The target is a DnaA N-terminal domain-containing protein from Oceanobacillus, and the sequence shown may be only one domain of it.

Target sequence: MDVEQLWSEVLERIQQRIQKASYDTWFKNTKAVEMKDNLLIIETANEFQRDWLENRYKEQVEELLYVLTGERLKASFTIGEKMMMTSSTTEAHSQTKYIDVSDLLKKIENLERRVSELEKK

The starting design is a helical minibinder of 94 residues: SDEDFEELLRLLREVMREMGYDEDEIEFFEKYFRKNREVFREIYRIVKRRFSRIGGGENVEANLKLFIRLLVEFVIANPSIEAIQEVLRRLKNQ

In silico complex, binder last:
């Protein structure tokens, strides 16, 4: 079983166990990139995600890895340099619903307009 | 003021519970907000003031909660202090 397939099976098990918001926040965009000496390397988008996964989910992930493989594998969460650079994009990532600085500012303006329209009634 | 920041945290907890996050996740976000207290307080204060200038109290709080949902989504995608400081800078220039 290659690392991408193994991680996909871990994600399926986690998705069944936790709330959708939690899965979407912490796991949905992760990627296993390498297995070396029984250490599975999982890339995350940023330090916030990596720190949370490392502190709260490392043991649960390792337990699932044992269930799936029969081997006592370890997990390490890292920051993907390419993922980090694309997380602030203003490009064609609108379909993935990333929110950048400009998007946030536009949405704040829309909320302000909504308040204004409610008051004019 | 510290009152504005504590109001932000109260609403943050309410919004995140509505979004489906558990108490440990909310605590993780609170720690991040506290670490960056001054920037988040100023962002909140500016947005609240803008909503309050044009709306009644009940509409303002509802829209502040919608704003906080957007802020949570933004932090998840852009947790760097530089990104959050840029939001503040651009809000100040409006």
């Amino acid at each position: 079983m290659d690392v991408e397939q193994l991680w996909s099976e871990v994600l399926e098990r986690i998705q069944q166990r936790i709330q959708k918001a939690s899965y979407d926040t912490w796991f949905k965009n992760t990627k296993a990139v390498e297995m070396k000496d029984n250490l599975l390397i999982i890339e995350t988008a940023n330090e916030f995600q990596r720190d949370w996964l490392e502190n709260r989910y490392k043991e649960q992930v390792e337990e699932l890895l044992y269930v799936l493989t029969g081997e006592r594998l370890k997990a390490s969460f890292t920051i993907g340099e390419k993922m980090m650079m694309t997380s602030s994009t203003t490009e064609a990532h609108s379909q993935t619903k990333y929110i950048d600085v400009s998007d946030l500012l536009k949405k704040i303006e829309n909320l302000e307009r909504r308040v204004s329209e409610l008051e004019k009634k | 003021s510290d009152e504005d920041f504590e109001e932000l945290l109260r609403l943050l907890r309410e919004v995140m519970r509505e979004m489906g996050y558990d108490e440990d996740e909310i605590e993780f976000f609170e720690k991040y907000f506290r670490k960056n207290r001054e920037v988040f307080r100023e962002i909140y204060r500016i947005v609240k003031r803008r909503f309050s200038r044009i709306g009644g109290g009940e509409n303002v709080e509802a829209n502040l909660k919608l704003f906080i949902r957007l802020l949570v989504e933004f932090v998840i995608a852009n947790p760097s202090i530089e990104a959050i400081q840029e939001v503040l800078r651009r809000l100040k220039n409006q």

The site has two parts. One is an aromatic patch formed by target W26, F48 and W52, bordered by polar residues such as S22, T25, D51 and R56. The other is the target's C-terminal helix, where V101, L104, L105, I108, L111 and V115 form a hydrophobic stripe. All structures and outcomes here are model predictions, and none has been checked by experiment.

Each round makes one substitution in the incumbent, the best design so far, and is compared with it.

## Round 1: R90M

R90M, in binder helix 4, is predicted to be neutral. Arginine hydrogen-bonds to target S102 and lies against L105. Methionine gives up that bond, keeps L105 and adds V101, so added nonpolar contact may offset the lost polar one. The starting design remains the incumbent.

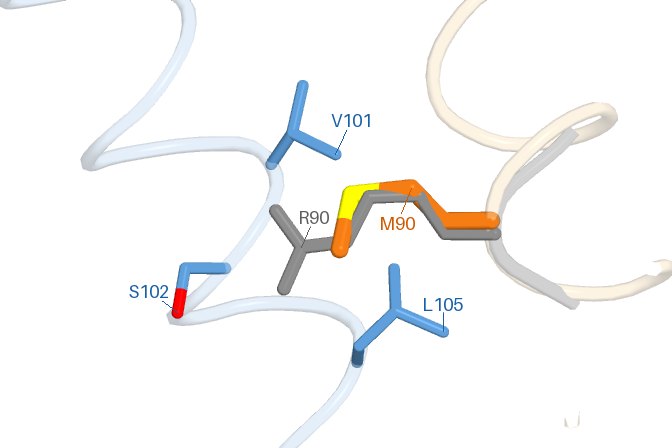
R90M beside target V101, S102 and L105, with the old side chain in gray, the new one in orange and target residues in blue. Each close-up shows one of several predicted models, with close polar atoms joined by dashes; a bond that most other predictions lack is treated as absent in the text.

## Round 2: L70D

Predicted affinity is essentially unchanged by L70D, in helix 3, and it is not kept. Both leucine and aspartate rest against target K107. The nearby positive charge may make a carboxylate tolerable, although no salt bridge is modelled.

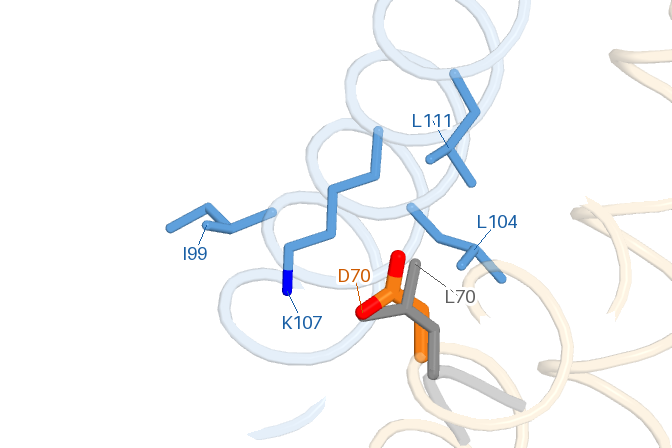
L70D with target I99, L104, K107 and L111.

## Round 3: E73R

E73R, also in helix 3, has no appreciable predicted effect. Glutamate only grazes target I99, and arginine makes no lasting contact with the target, which probably explains why the charge reversal matters little here. The incumbent stands.

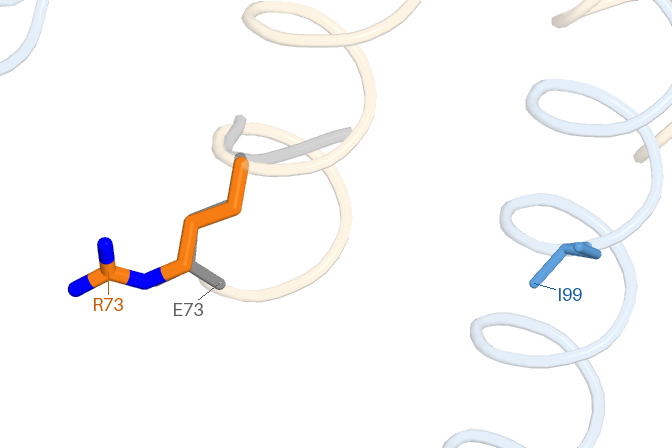
E73R near target I99.

## Round 4: F29P

F29P causes a large predicted loss and is discarded. In helix 2, phenylalanine sits against target W26 and F48, whereas proline hardly reaches F48. Proline also lacks the backbone NH needed for helical hydrogen bonding, so it probably distorts the helix as well as removing the aromatic contact.

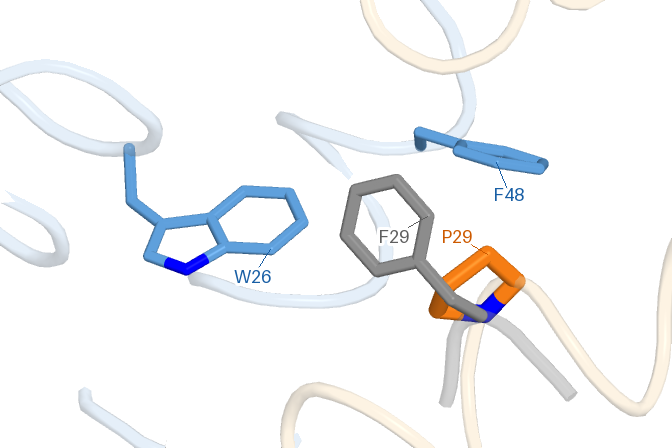
F29P with target W26 and F48.

## Round 5: F51L

Predicted affinity rises with F51L, in helix 2. Phenylalanine packs against target L111 and E112, while leucine only brushes E112 and V115. Elsewhere, binder N78 and E86 gain packing with target D100 and Y98, but binder V47 and N59 lose their target contacts. A smaller side chain may let the helices settle together differently, though the contacts do not clearly explain the gain. The F51L design becomes the incumbent.

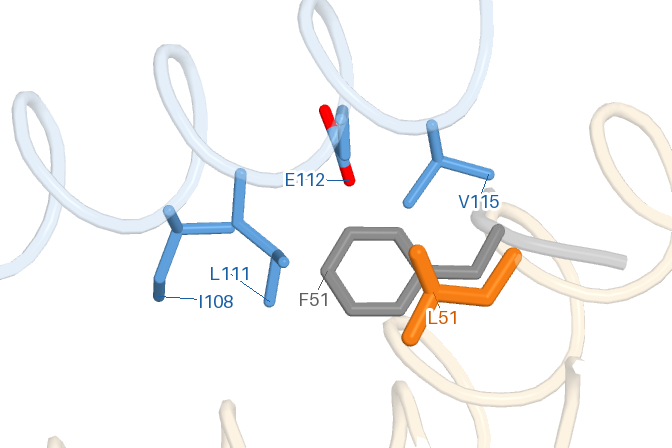
F51L with target I108, L111, E112 and V115.

## Round 6: E73K

E73K is predicted to be deleterious and is not kept. Neither side chain holds a contact with the target. Binder A83 gains target K97, and binder V75 loses target F48. These shifts offer no clear explanation, particularly since arginine, also positive, is neutral here in the starting design.

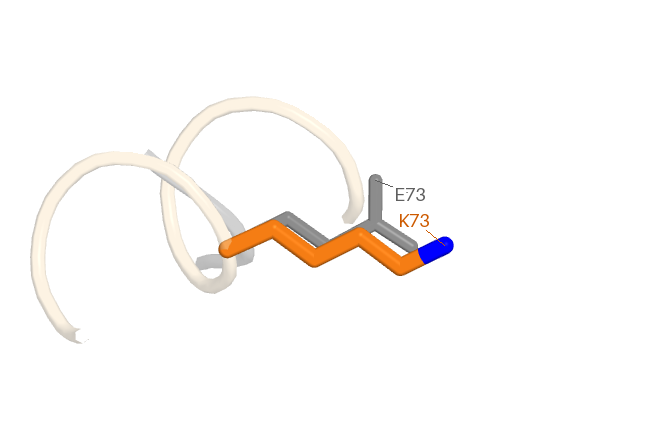
E73K, with no target residue close enough to be drawn.

## Round 7: V87L

With V87L, in helix 4, predicted affinity falls sharply. Valine fits against target V101 and L104, and leucine reaches L105 as well. However, the distant hydrogen bond from the binder G56 backbone to target E119 disappears. The longer side chain may overfill a snug space and displace the target helix, despite touching more of it. Valine stays.

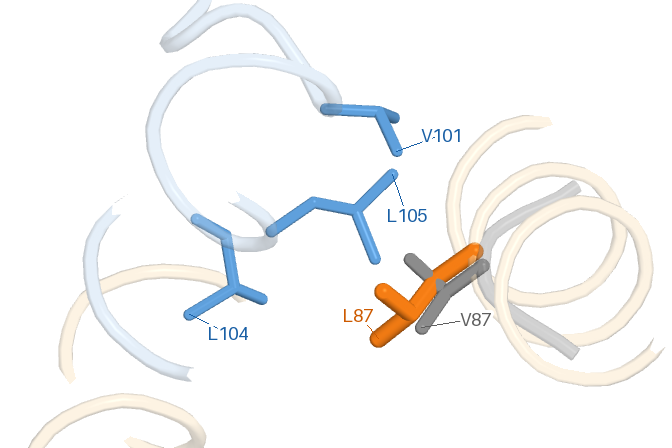
V87L with target V101, L104 and L105.

## Round 8: I54V

The predicted effect of I54V is negative. Isoleucine, at the end of helix 2, covers target E112, V115 and S116. Valine is one carbon shorter and no longer reaches E112, which suggests that the extra nonpolar surface is useful. The incumbent is unchanged.

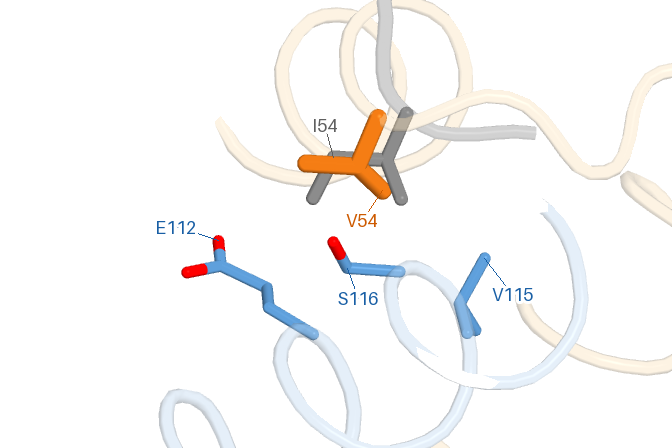
I54V with target E112, V115 and S116.

## Round 9: I54E

I54E is predicted to impair binding and is set aside. Glutamate still touches target E112 and V115, but it loses S116 and brings a negative charge close to that of E112. Repulsion is a likely contributor, and both substitutions at this position also sacrifice some of isoleucine's hydrophobic coverage.

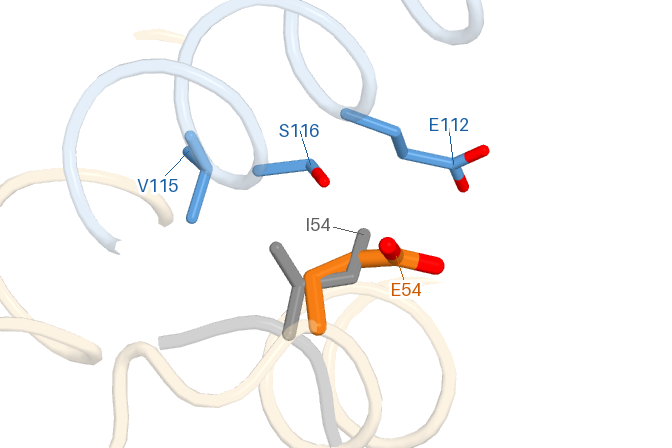
I54E with target E112, V115 and S116.

## Round 10: N63V

N63V, in helix 3, leaves predicted affinity about level. Asparagine touches target V115, and valine extends this to L111 and R114, while binder R50 loses its contact with target E112. Broader packing at this position brings no net benefit, and asparagine is retained.

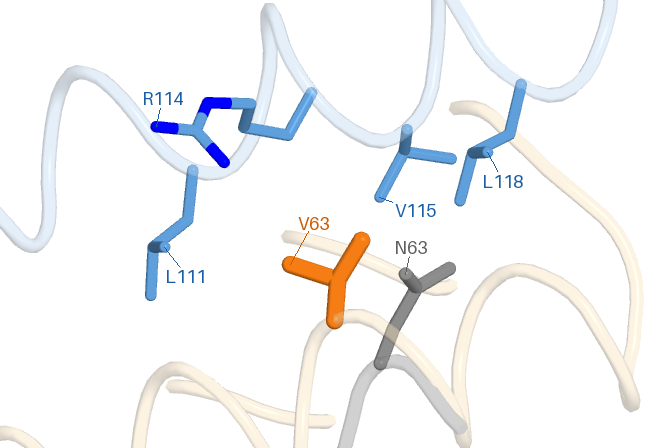
N63V with target L111, R114, V115 and L118.

## Round 11: F67S

A predicted loss follows F67S, in helix 3. Phenylalanine packs against target I108, whereas serine makes only a glancing contact with L111. Binder L70 picks up target I108, but apparently cannot make up for a small polar group replacing a ring on the hydrophobic stripe. Phenylalanine stays.

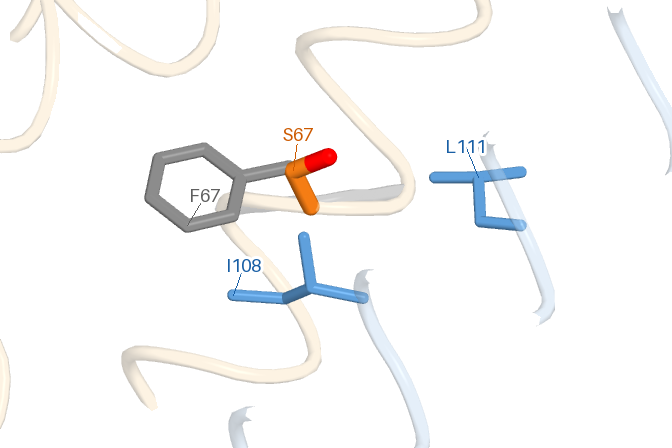
F67S with target I108 and L111.

## Round 12: L70Y

L70Y lowers predicted affinity and is dropped. Tyrosine keeps leucine's contact with target K107 and adds L111, but binder N63 and R90 lose packing with target V115 and V101. Since the smaller aspartate is tolerated in the starting design, the ring's bulk is a plausible cause.

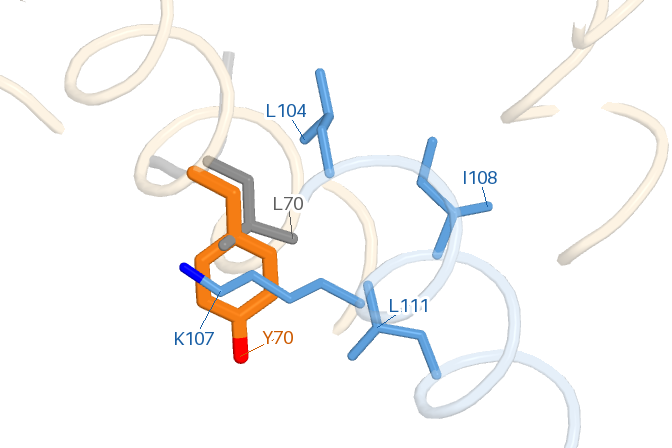
L70Y with target L104, K107, I108 and L111.

## Round 13: F29M

For F29M the predicted effect is negative, so the incumbent holds. Methionine retains target F48 but loses W26. It suits a helix far better than proline does, so this result suggests that the phenylalanine ring itself matters, probably by spanning both target aromatics.

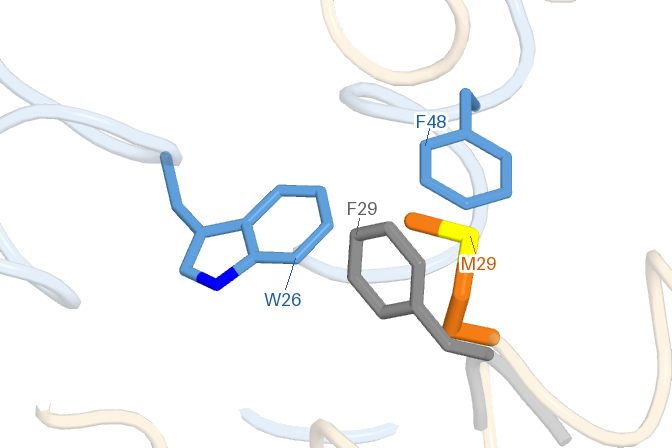
F29M with target W26 and F48.

## Round 14: F28Y

F28Y, in helix 2, is predicted to be beneficial. Tyrosine preserves phenylalanine's packing against target W26, F48 and W52, and adds hydrogen bonds to the F48 backbone and to D51. The hydroxyl appears to find polar partners at the rim of the patch while the ring stays seated. The binder I76 backbone loses its hydrogen bond to target N46, evidently an acceptable cost. This design, carrying F51L and F28Y, becomes the incumbent.

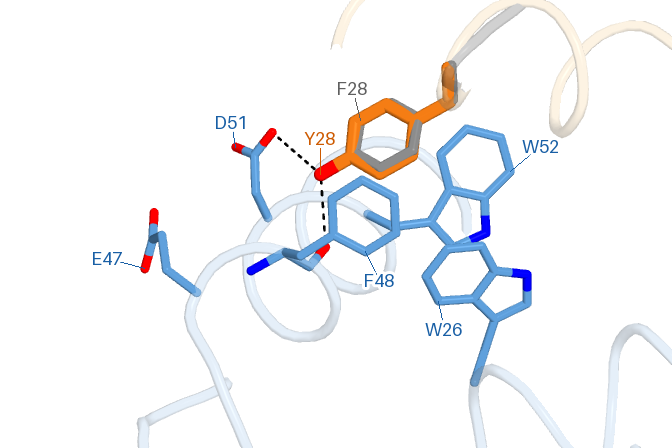
F28Y with target W26, E47, F48, D51 and W52.

## Round 15: Y28R

Y28R is predicted to impair binding severely and is rejected. Arginine still lies against target F48 and W52, but it loses W26 and tyrosine's hydrogen bonds. Although target D51 is nearby, no salt bridge forms. A flexible, charged side chain seems a poor replacement for a ring in this aromatic cluster.

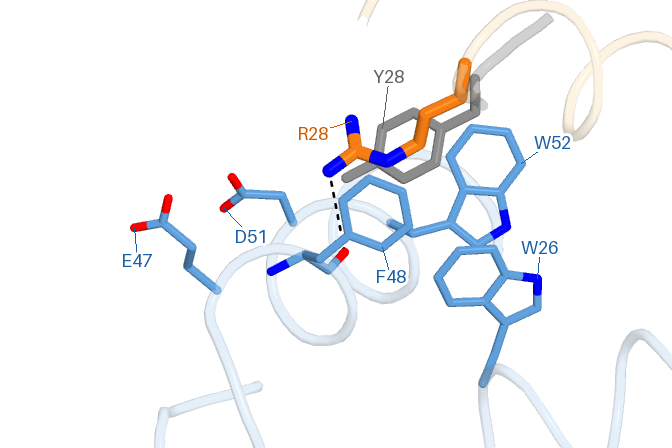
Y28R with target W26, E47, F48, D51 and W52.

## Round 16: E25K

E25K, in helix 2, gives a large predicted loss. Glutamate hydrogen-bonds to target S22 and W26 and rests against W52. The lysine variant cannot be placed on the target reliably, so its contacts are unknown. Lysine cannot accept hydrogen bonds as a carboxylate does, and it would add positive charge near target R56, either of which could account for the result. Glutamate is retained.

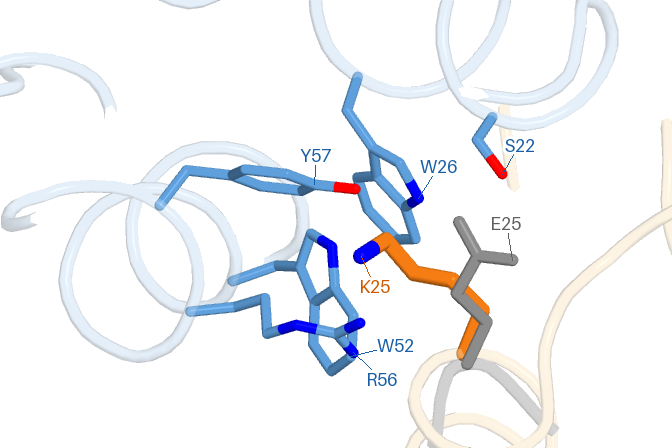
E25K, with the variant laid onto the earlier design's pose, beside target S22, W26, W52, R56 and Y57.

## Round 17: F74L

F74L, in helix 3, is predicted to be neutral. Phenylalanine contacts target D100, V101 and L104. Leucine keeps D100 and L104 but loses V101, and binder N78 loses its hydrogen bond to target D100. An aliphatic side chain appears sufficient here, but offers no reason to replace the incumbent.

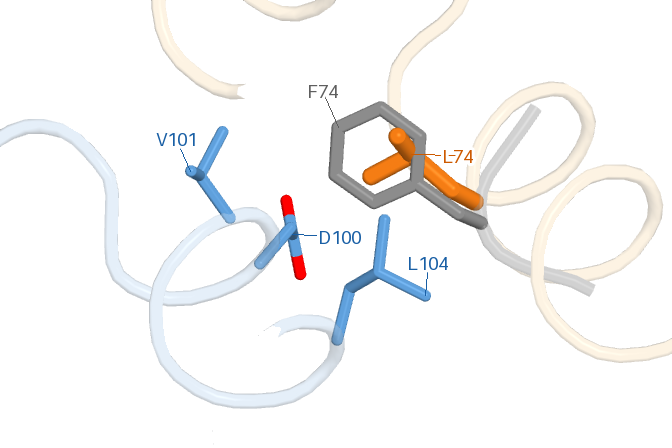
F74L with target D100, V101 and L104.

## Round 18: K31S

Predicted affinity holds steady with K31S, in helix 2, and it is not adopted. Neither residue makes a stable contact with the target. Binder Y28 loses its hydrogen bond to target D51 without an evident penalty, which suggests that this bond alone does not account for tyrosine's advantage.

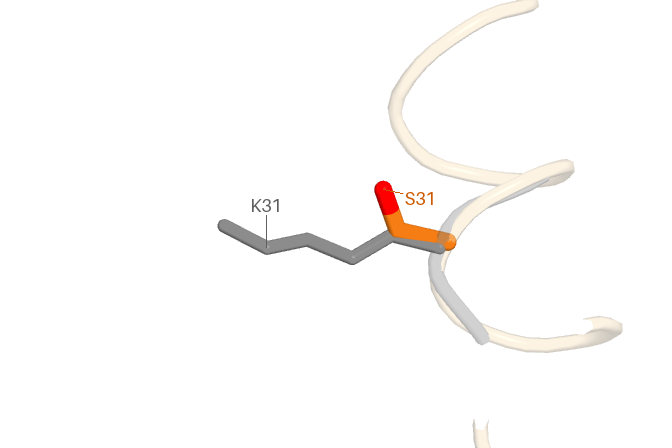
K31S, with no target residue near enough to be drawn.

## Round 19: P79V

Predicted affinity falls steeply with P79V, in the loop between helices 3 and 4, and proline is kept. Both residues pack against target N46 and F48, but with valine the adjacent binder N78 loses its packing and hydrogen bond with target D100. Because that bond also disappears in the neutral F74L variant, its loss is unlikely to be the whole cause. Proline's rigidity may hold the loop in a shape that serves both parts of the site.

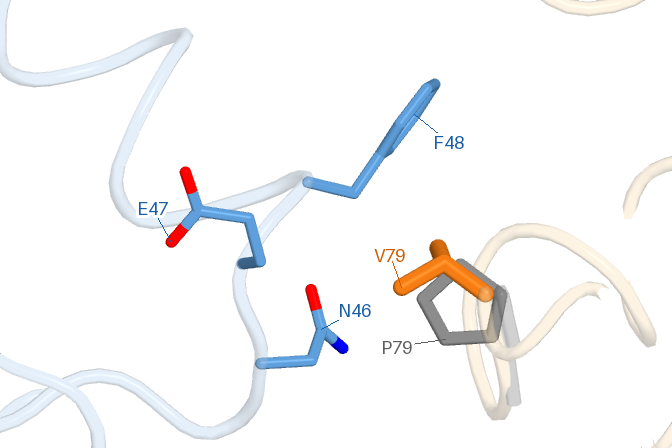
P79V with target N46, E47 and F48.

## The resulting design

The best design overall is the round 14 incumbent, which carries F51L and F28Y. It is predicted to bind better than the starting design, and its interface is modelled with confidence.

Final sequence: SDEDFEELLRLLREVMREMGYDEDEIEYFEKYFRKNREVFREIYRIVKRRLSRIGGGENVEANLKLFIRLLVEFVIANPSIEAIQEVLRRLKNQ

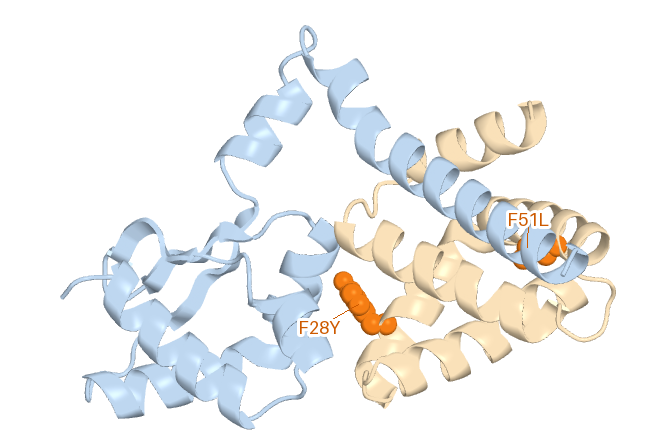
The whole final complex, with the target in pale blue, the binder in pale orange and the side chains that differ from the start as orange spheres.

## What the predictions favor

At the target's W26, F48 and W52 patch, the predictions favor aromatic binder residues: phenylalanine at 29, and tyrosine at 28, where a hydroxyl can reach polar groups at the rim. They also favor glutamate at binder position 25, which hydrogen-bonds to target S22 and W26, and proline at 79, against target N46 and F48. Binder Y21, Y32 and the D22 and D24 salt bridges to target R56 complete this region in the model, but are not varied.

Along the target's C-terminal helix, they favor hydrophobic side chains of closely matched size. In the binder these are valine at 87 against target V101 and L104, phenylalanine at 67 against target I108, isoleucine at 54 against target E112, V115 and S116, and leucine rather than phenylalanine at 51. Binder positions 31, 63, 74 and 90 tolerate the substitutions tried, as does 70 with aspartate.

The changes to avoid in the binder are extra bulk at 70 or 87, smaller side chains at 54 or 67, an acid beside target E112, lysine at 25 or 73, loss of the rings at 28 and 29, proline at 29 within helix 2, and loss of the loop proline at 79. Touching more target residues is not in itself enough to raise predicted affinity.